An arginine, next to a proline and an isoleucine, marked the site studied on the target, a DUF5071 domain-containing protein from Bacillales. The binder was a 119-residue nanobody, numbered here sequentially along its chain. Nothing was measured in the lab: all structures and outcomes were computed.

Target sequence: MDHLREYLPKDKHDFESVAVLKGLEREKITELIPNLLEWLRDMNWPIAAEIARLLLRYPEEVIPHLWMVLRSGDEIWKYWCLEYLVGELPRIHFLVFKEELERIANQPTRGEELEEVHSAARRVLEFFGTN

Starting nanobody: EVQLLESGGGLVQPGGSLRLSCAASGRSIATFSLAWFRQAPGKERELVSEITKLGSIAYADSVKGRFTISRDNSKNTLYLQMNSLKPEDTAVYYCNARRRISGGRAEYWGQGTLVTVSS

A model of the two together, with the target as the first chain:
């Protein structure tokens, strides 16, 4: 891990590091996923959207880390990860999240309600639902 | 409105290859998630592969390593390269396109193209 930290963006404007990350080998990128997900805590950060698109190149590998976000207490982070990652995954991966999205949409915690996480979950369900 | 037209199906021997195309008309596919489904006689339609509007790709386990999905937005076309074909790949293959709209999704299907893998 320490040898890979040099590839991480230095600040919210470090598009040069993001460009280098896009050229890295799968093995190296997948070790960095937890650190890259930190940039989705606020999608208003200039590089955040580019990092989200980078992570979507590795849909299977990002899923365990998305569960760590969903189990966190950071409702804003959950909101952005639902909107920019979960909602943009291939359909085959929807079933992994279906039950939790239904819980958030129908029985949100107070924090999920306040931060509109239930609304994000509902939008994802509307796109991926069969009926 | 989007119309989807599949082509490239046919009869092939086990181990052979086919390339399916799905030509879209009416609207650009750039904002769509595109997928291939297949339906064998007597079976339910199943998802084979998807390529999202942002380029994220997934495959059903049964085709991983043998099939490759791709899209060419400039030609408004979705492709499926099928290698190392097996008799169990015999099915009608359908092109599917989805995009998000207010309050739900818009979804379109092609009419299908038959792939038969037989010795």
């Amino acid at each position: 891990m320490d040898h890979l930290r040099e590839y991480l963006p230095k600040d919210k404007h470090d598009f040069e590091s993001v460009a280098v990350l896009k050229g890295l080998e799968r093995e190296k990128i997948t070790e960095l996923i937890p650190n890259l997900l930190e940039w989705l805590r606020d999608m208003n950060w200039p590089i955040a959207a580019e990092i989200a698109r980078l992570l979507l190149r590795y849909p299977e590998e990002v899923i365990p880390h998305l569960w760590m976000v969903l189990r966190s207490g950071d409702e804003i982070w959950k909101y952005w990860c639902l909107e920019y990652l979960v909602g943009e995954l291939p359909r085959i991966h929807f079933l992994v999240f279906k039950e939790e999205l239904e819980r958030i949409a129908n029985q949100p915690t107070r924090g999920e309600e306040l931060e509109e996480v239930h609304s994000a979950a509902r939008r994802v369900l509307e796109f991926f639902g069969t009926n | 409105e989007v119309q989807l037209l599949e082509s490239g199906g046919g009869l092939v021997q086990p181990g052979g290859s086919l390339r399916l195309s799905c030509a879209a008309s009416g609207r650009s596919i750039a904002t769509f998630s595109l997928a291939w489904f297949r339906q064998a006689p007597g079976k339910e339609r199943e998802l084979v592969s998807e390529i999202t509007k942002l380029g994220s790709i997934a495959y059903a386990d049964s085709v991983k390593g043998r099939f490759t999905i791709s899209r060419d937005n400039s030609k408004n076309t979705l492709y499926l390269q099928m290698n190392s074909l097996k008799p169990e790949d015999t099915a009608v293959y359908y092109c599917n396109a989805r995009r998000r709209i207010s309050g739900g999704r818009a979804e379109y299907w092609g009419q299908g193209t038959l792939v038969t893998v037989s010795s």

That arginine, target R91, formed salt bridges with binder E50 and E107 and a hydrogen bond with binder N96. The nanobody's CDR2 lay across target L56, E88 and P90, while its CDR3 gathered around target F127, near the end of the chain. Each candidate was made from, and compared with, the template, meaning the best design up to that point.

## Candidate 1

As long as L54->N + S56->R + R98->L + R100->I was included, the binder was predicted to underperform the template by far. In CDR2, L54 had packed against target R53, L56 and E88, and S56 had hydrogen-bonded to the backbone of target L56. In CDR3, R98 and R100 had both bonded to the target's backbone, which hydrocarbon side chains cannot do. The model could not place this candidate reliably, so no single substitution could be blamed.

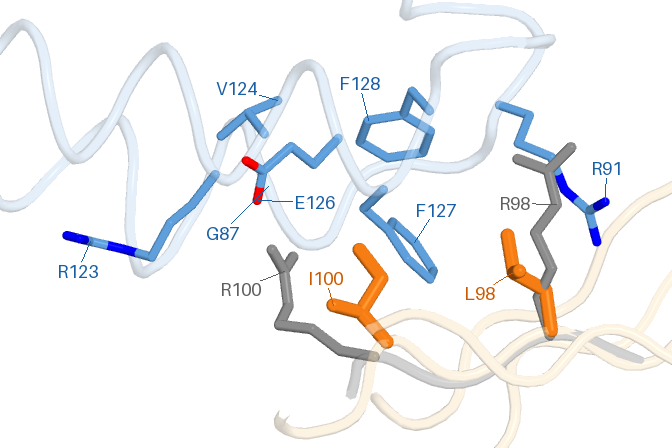
R100->I and R98->L overlaid on the earlier pose near target G87, R91, R123 and F127, with old side chains gray, new ones orange and target residues blue. Each close-up shows one of several predicted models, with close polar atoms joined by dashes; the text counts only contacts that most of the models share.

## Candidate 2

Against the target, the K53->P form performed worse than the template in the prediction. Binder K53, in CDR2, had only grazed target E88. Proline made no lasting contact, and binder S56 stopped packing against target L56. Proline's rigid ring may have reshaped the loop, besides removing a positive charge near an acidic residue.

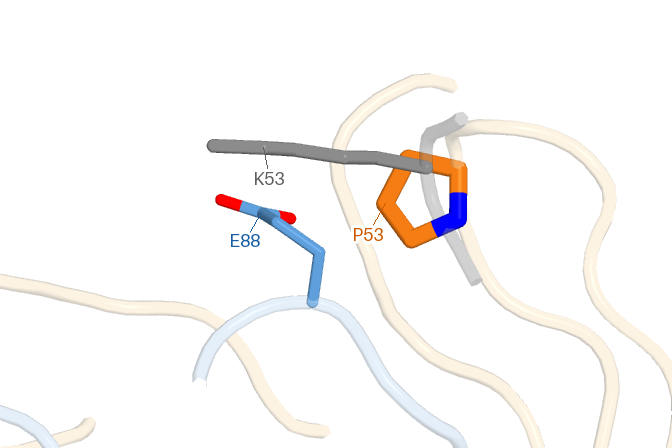
K53->P beside target E88.

## Candidate 3

Against the template, S33->A + G104->L was predicted to leave the nanobody a far poorer binder. S33 in CDR1 had lightly touched target R91 and F127, and G104 in CDR3 had brushed target E126. No dependable pose emerged, and such faint contacts did not explain the loss. One possibility was that CDR3 needed glycine's backbone freedom.

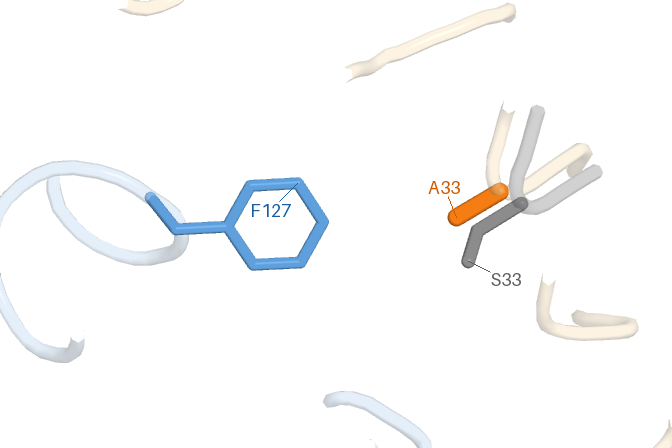
S33->A beside target F127.

## Candidate 4

Bearing E50->A + I57->V + Y59->I + R105->I, the binder was expected to bind the target far less strongly. Alanine removed the carboxylate with which E50 had held target R91, and isoleucine could not reproduce R105's hydrogen bonds to the backbone of target F127 and G129. Binder I57 and Y59 had been marginal to the interface. The lost polar groups were plausible causes, but the complex was too uncertain to tell.

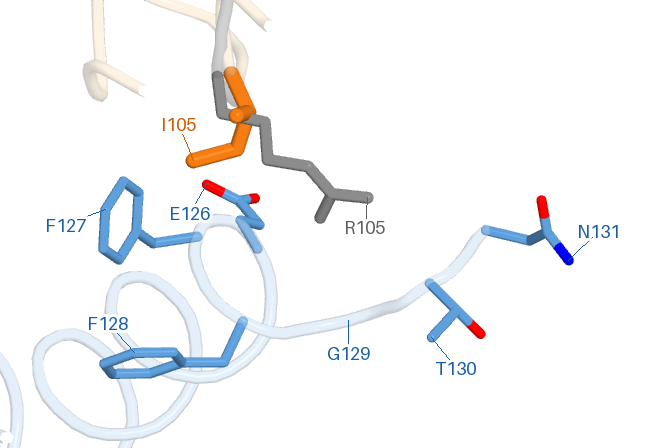
R105->I overlaid on the earlier pose, beside target E126 through N131.

## Candidate 5

With L54->K + N96->T + R98->K + G103->R included, the binder was predicted to fall far short of the template, and had no credible pose. Lysine put a charge where leucine had packed near target R53 and L56. Threonine altered the side chain that had bonded to target R91, K98 kept a positive charge at a position close to that arginine, and R103 added bulk where glycine had skimmed target E126. Their effects could not be separated.

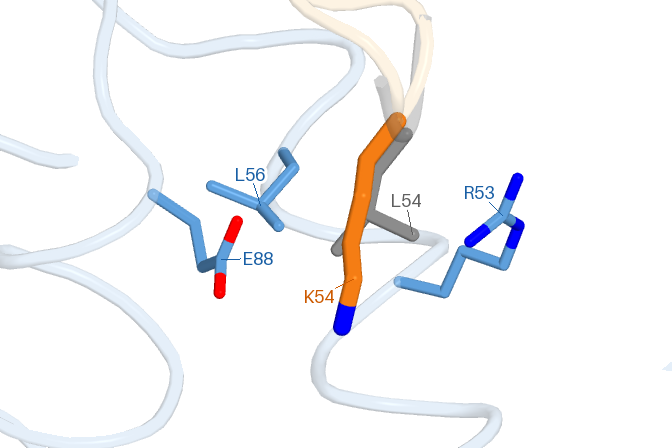
L54->K near target R53, L56 and E88.

## Candidate 6

Against the target, the R98->L form was modelled as performing better than the template. Binder R98 had packed against target R91 and F127 and bonded to the F127 backbone, but its charge sat close to that of R91. Leucine gave up the bond and kept the packing on both residues. Relief of repulsion probably outweighed the lost bond in this setting. The candidate became the template.

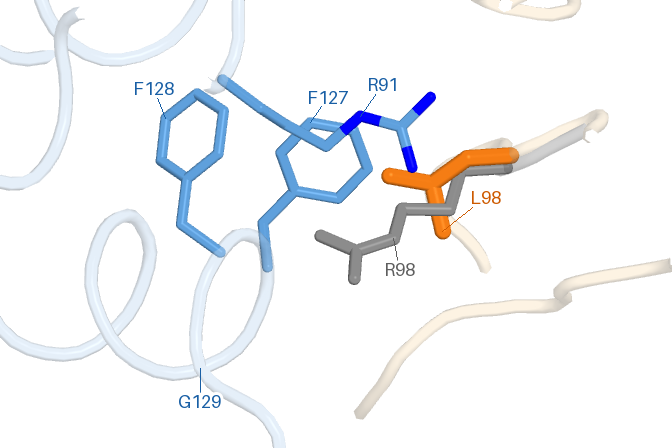
R98->L with target R91, F127, F128 and G129.

## Candidate 7

Relative to the template, E50->F + A58->F + N96->Y + R100->W was predicted to make a much poorer binder. Aromatic rings replaced E50 and N96, both polar partners of target R91, along with the small A58 against target P90 and the R100 that had bonded to the backbone of target R123. Crowding and lost polar contacts were both plausible, though no trustworthy pose was available to show either.

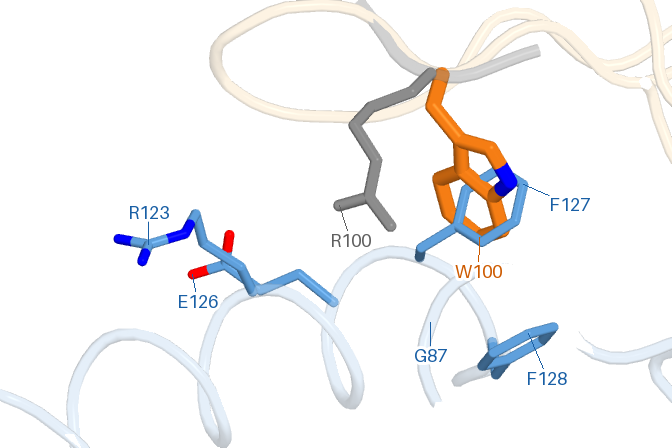
R100->W overlaid on the earlier pose, near target G87, R123 and F127.

## Candidate 8

Bearing S33->K + A58->M + L98->G + R100->Q, the binder was computed to bind far less strongly, without a convincing pose. Lysine brought positive charge to a position near target R91, and methionine needed more room than alanine against target P90. Glycine removed the side chain that had packed on target R91 and F127, while glutamine shortened position 100's reach toward the target's backbone. Any of these might have contributed.

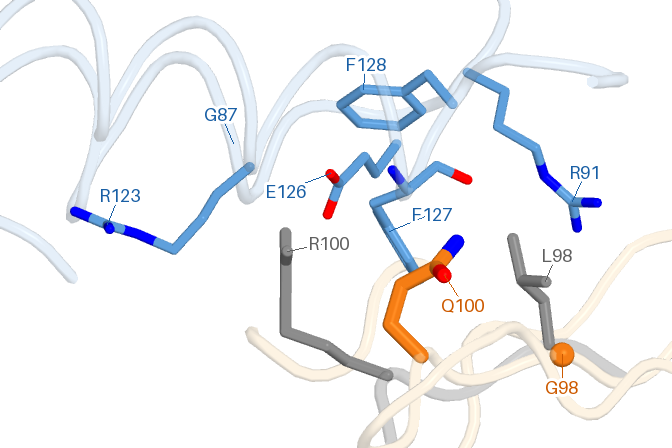
R100->Q and L98->G overlaid on the earlier pose, near target R91, R123 and F127.

## Candidate 9

As long as R105->N was included in this design, the binder was predicted to trail the template. R105 had packed on target F127 and bonded to the backbone of F127 and G129. The shorter asparagine only brushed target E126, F127 and T130, suggesting that it engaged this stretch poorly from the loop as it then stood.

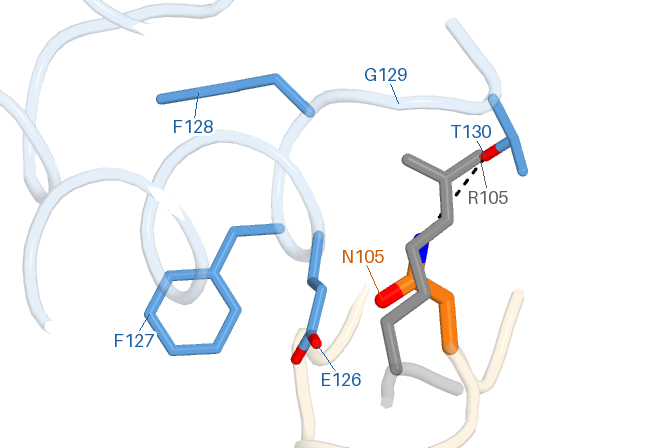
R105->N beside target E126 through T130.

## Candidate 10

Against the target, the F32->S + T52->S + K53->N + L98->A form performed far worse than the template in the model, which found no reliable placement. The smaller side chains offered less surface where T52 had met target P90 and L98 had met target R91 and F127. Asparagine also removed the charge near target E88. Binder F32 had made no persistent target contact, though it might have supported CDR1.

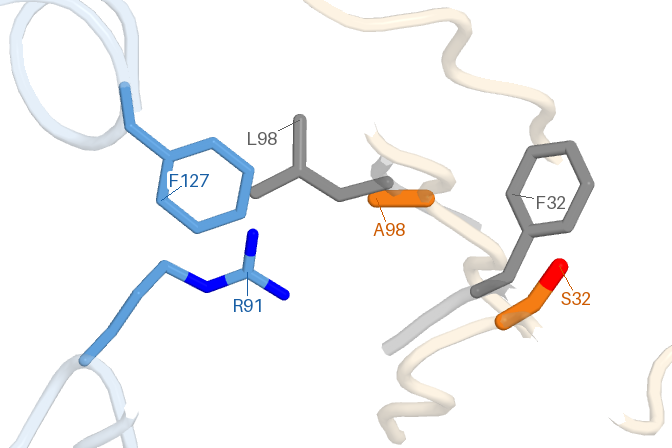
L98->A and F32->S, with target R91 and F127.

## Candidate 11

Compared with the template, A30->S + R105->N was predicted to leave a poorer binder. Position 30, in CDR1, stayed clear of the target with either residue. This time N105 packed on target F127 and bonded to the backbone of E126 and F127, though it lacked the arginine's bond to G129. Recovering backbone bonds was apparently not enough to match the template.

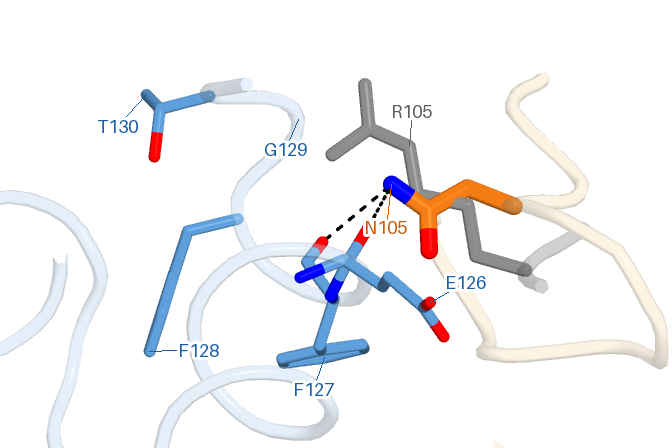
R105->N with target E126 through T130.

## Candidate 12

Bearing the R100->V substitution, the binder was expected to bind the target less strongly. Valine still packed on target F127 but could not bond to the R123 backbone. Binder R105 also lost its packing on F127 and came close to the like charge of target R91. New contacts, a salt bridge from binder K53 to target E88 and packing of binder A58 on target I92, did not compensate. The long, polar arginine therefore seemed to help position CDR3.

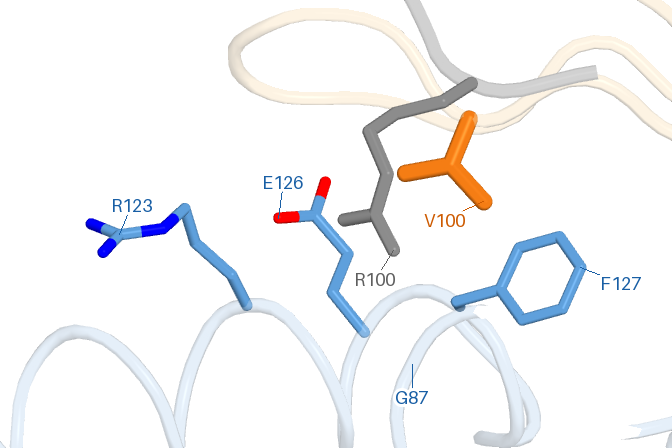
R100->V near target G87, R123, E126 and F127.

## Candidate 13

With L54->T + Y59->R included, the binder was predicted to underperform the template. Threonine kept leucine's contact with target L56 but lost that with E88, while position 59 barely reached target I92 either way. Binder S56 stopped packing on target L56, and binder R100 traded its bond to the target R123 backbone for a salt bridge with E88. Thinner CDR2 packing was a possible cause, though neither substitution was tested alone.

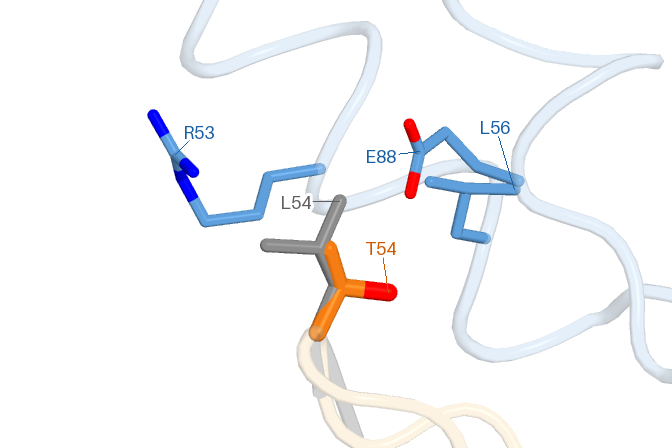
L54->T near target R53, L56 and E88.

## Candidate 14

Against the target, the E50->R + L54->D + S56->G + R105->Y form was computed to perform far worse than the template. Arginine reversed the charge facing target R91, and aspartate put an acid where leucine had packed on target E88. Glycine removed the serine side chain beside target L56 and P90, and tyrosine replaced a backbone-bonding arginine at target F127. Repulsion was a reasonable guess, but the pose was unresolved.

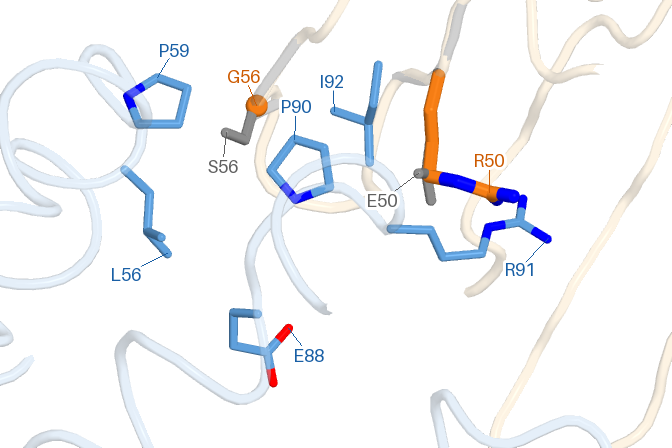
E50->R and S56->G overlaid on the earlier pose, near target L56, E88, P90 and R91.

## Candidate 15

Against the template, K53->R + S102->E was predicted to leave the nanobody a better binder. Where lysine had grazed target E88, arginine formed a salt bridge, although binder S56 lost its packing on target L56. Position 102, in CDR3, made no steady target contact before or after. The bridge was the likelier source of the gain, but its effect was not isolated. Both substitutions were carried forward.

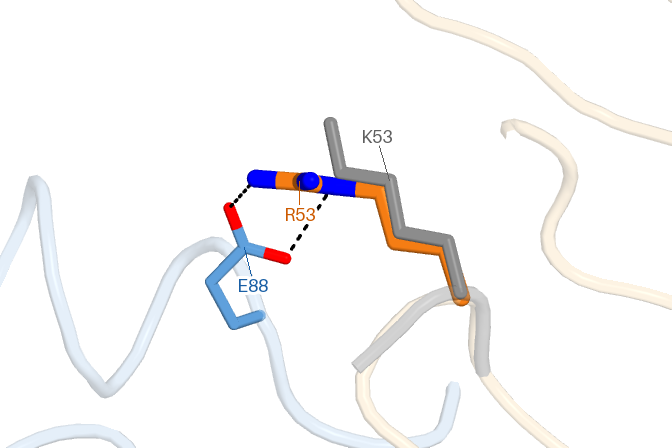
K53->R beside target E88.

## Candidate 16

Bearing T31->N + G55->E + L98->R + R105->N, the binder was predicted to bind the target more strongly than the template. Binder N31 and E55, like their predecessors, had no stable target contact. The restored R98 again sat near the like charge of target R91, but it packed on F127 and now bonded to the backbone of F127, F128 and G129. Binder R105 had bonded to the backbone of target F127 and F128. Its replacement bonded to that of E126, F127 and G129, kept the F127 packing and added a hydrogen bond to N131. Binder S56 regained its packing on target L56.

Earlier, leucine had beaten arginine at 98 and asparagine had lost at 105. The shorter N105 may have left R98 room to reach more backbone, offsetting the repulsion, but no candidate isolated that pairing. All four substitutions were kept.

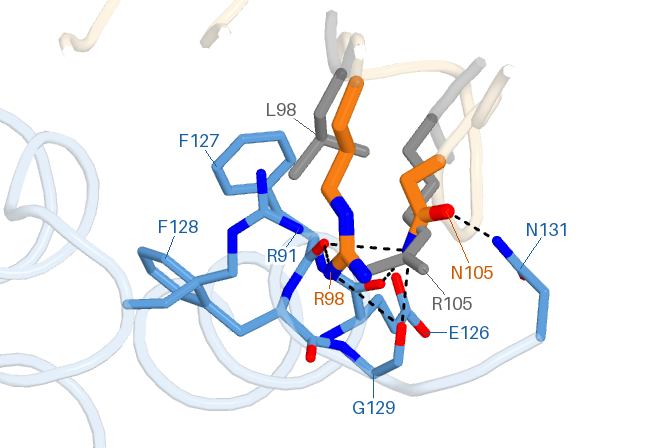
R105->N and L98->R with target R91 and the stretch from E126 to N131.

## The resulting design

Candidate 16 was the best overall, with a confidently modelled interface and predicted binding far better than the starting nanobody's. It differed from the start by T31->N + K53->R + G55->E + S102->E + R105->N.

Final nanobody: EVQLLESGGGLVQPGGSLRLSCAASGRSIANFSLAWFRQAPGKERELVSEITRLESIAYADSVKGRFTISRDNSKNTLYLQMNSLKPEDTAVYYCNARRRIEGGNAEYWGQGTLVTVSS

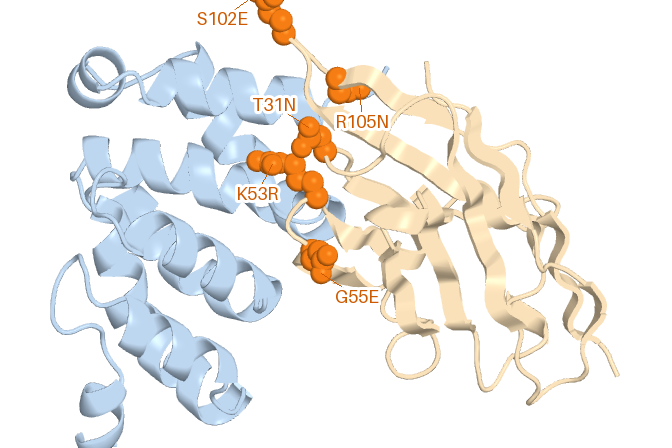
The final complex, with the target pale blue, the binder pale orange and side chains that differ from the start as orange spheres.

## What the predictions favored

The favored designs surrounded target R91 with acidic and polar partners: binder E50, E107 and N96. Beside these, compact T52, S56 and A58 fitted against target P90, binder L54 covered target L56 and E88, and binder R53 paired with E88. From the framework, L47 met target I92 and K64 paired with target E60. Most of these were changed only in groups or not at all, so their individual importance remained uncertain.

Around target F127, the predictions favored side chains that both packed against it and hydrogen-bonded to nearby backbone, notably arginine at binder position 100. Positions 98 and 105 seemed best chosen together: leucine did better at 98 alongside R105, while the best design combined R98 with N105.

The predictions disfavored proline at 53, valine at 100 and asparagine at 105 alongside L98. Every combination that replaced E50 or N96, enlarged A58, or put a large residue at G103 or G104 also fared far worse.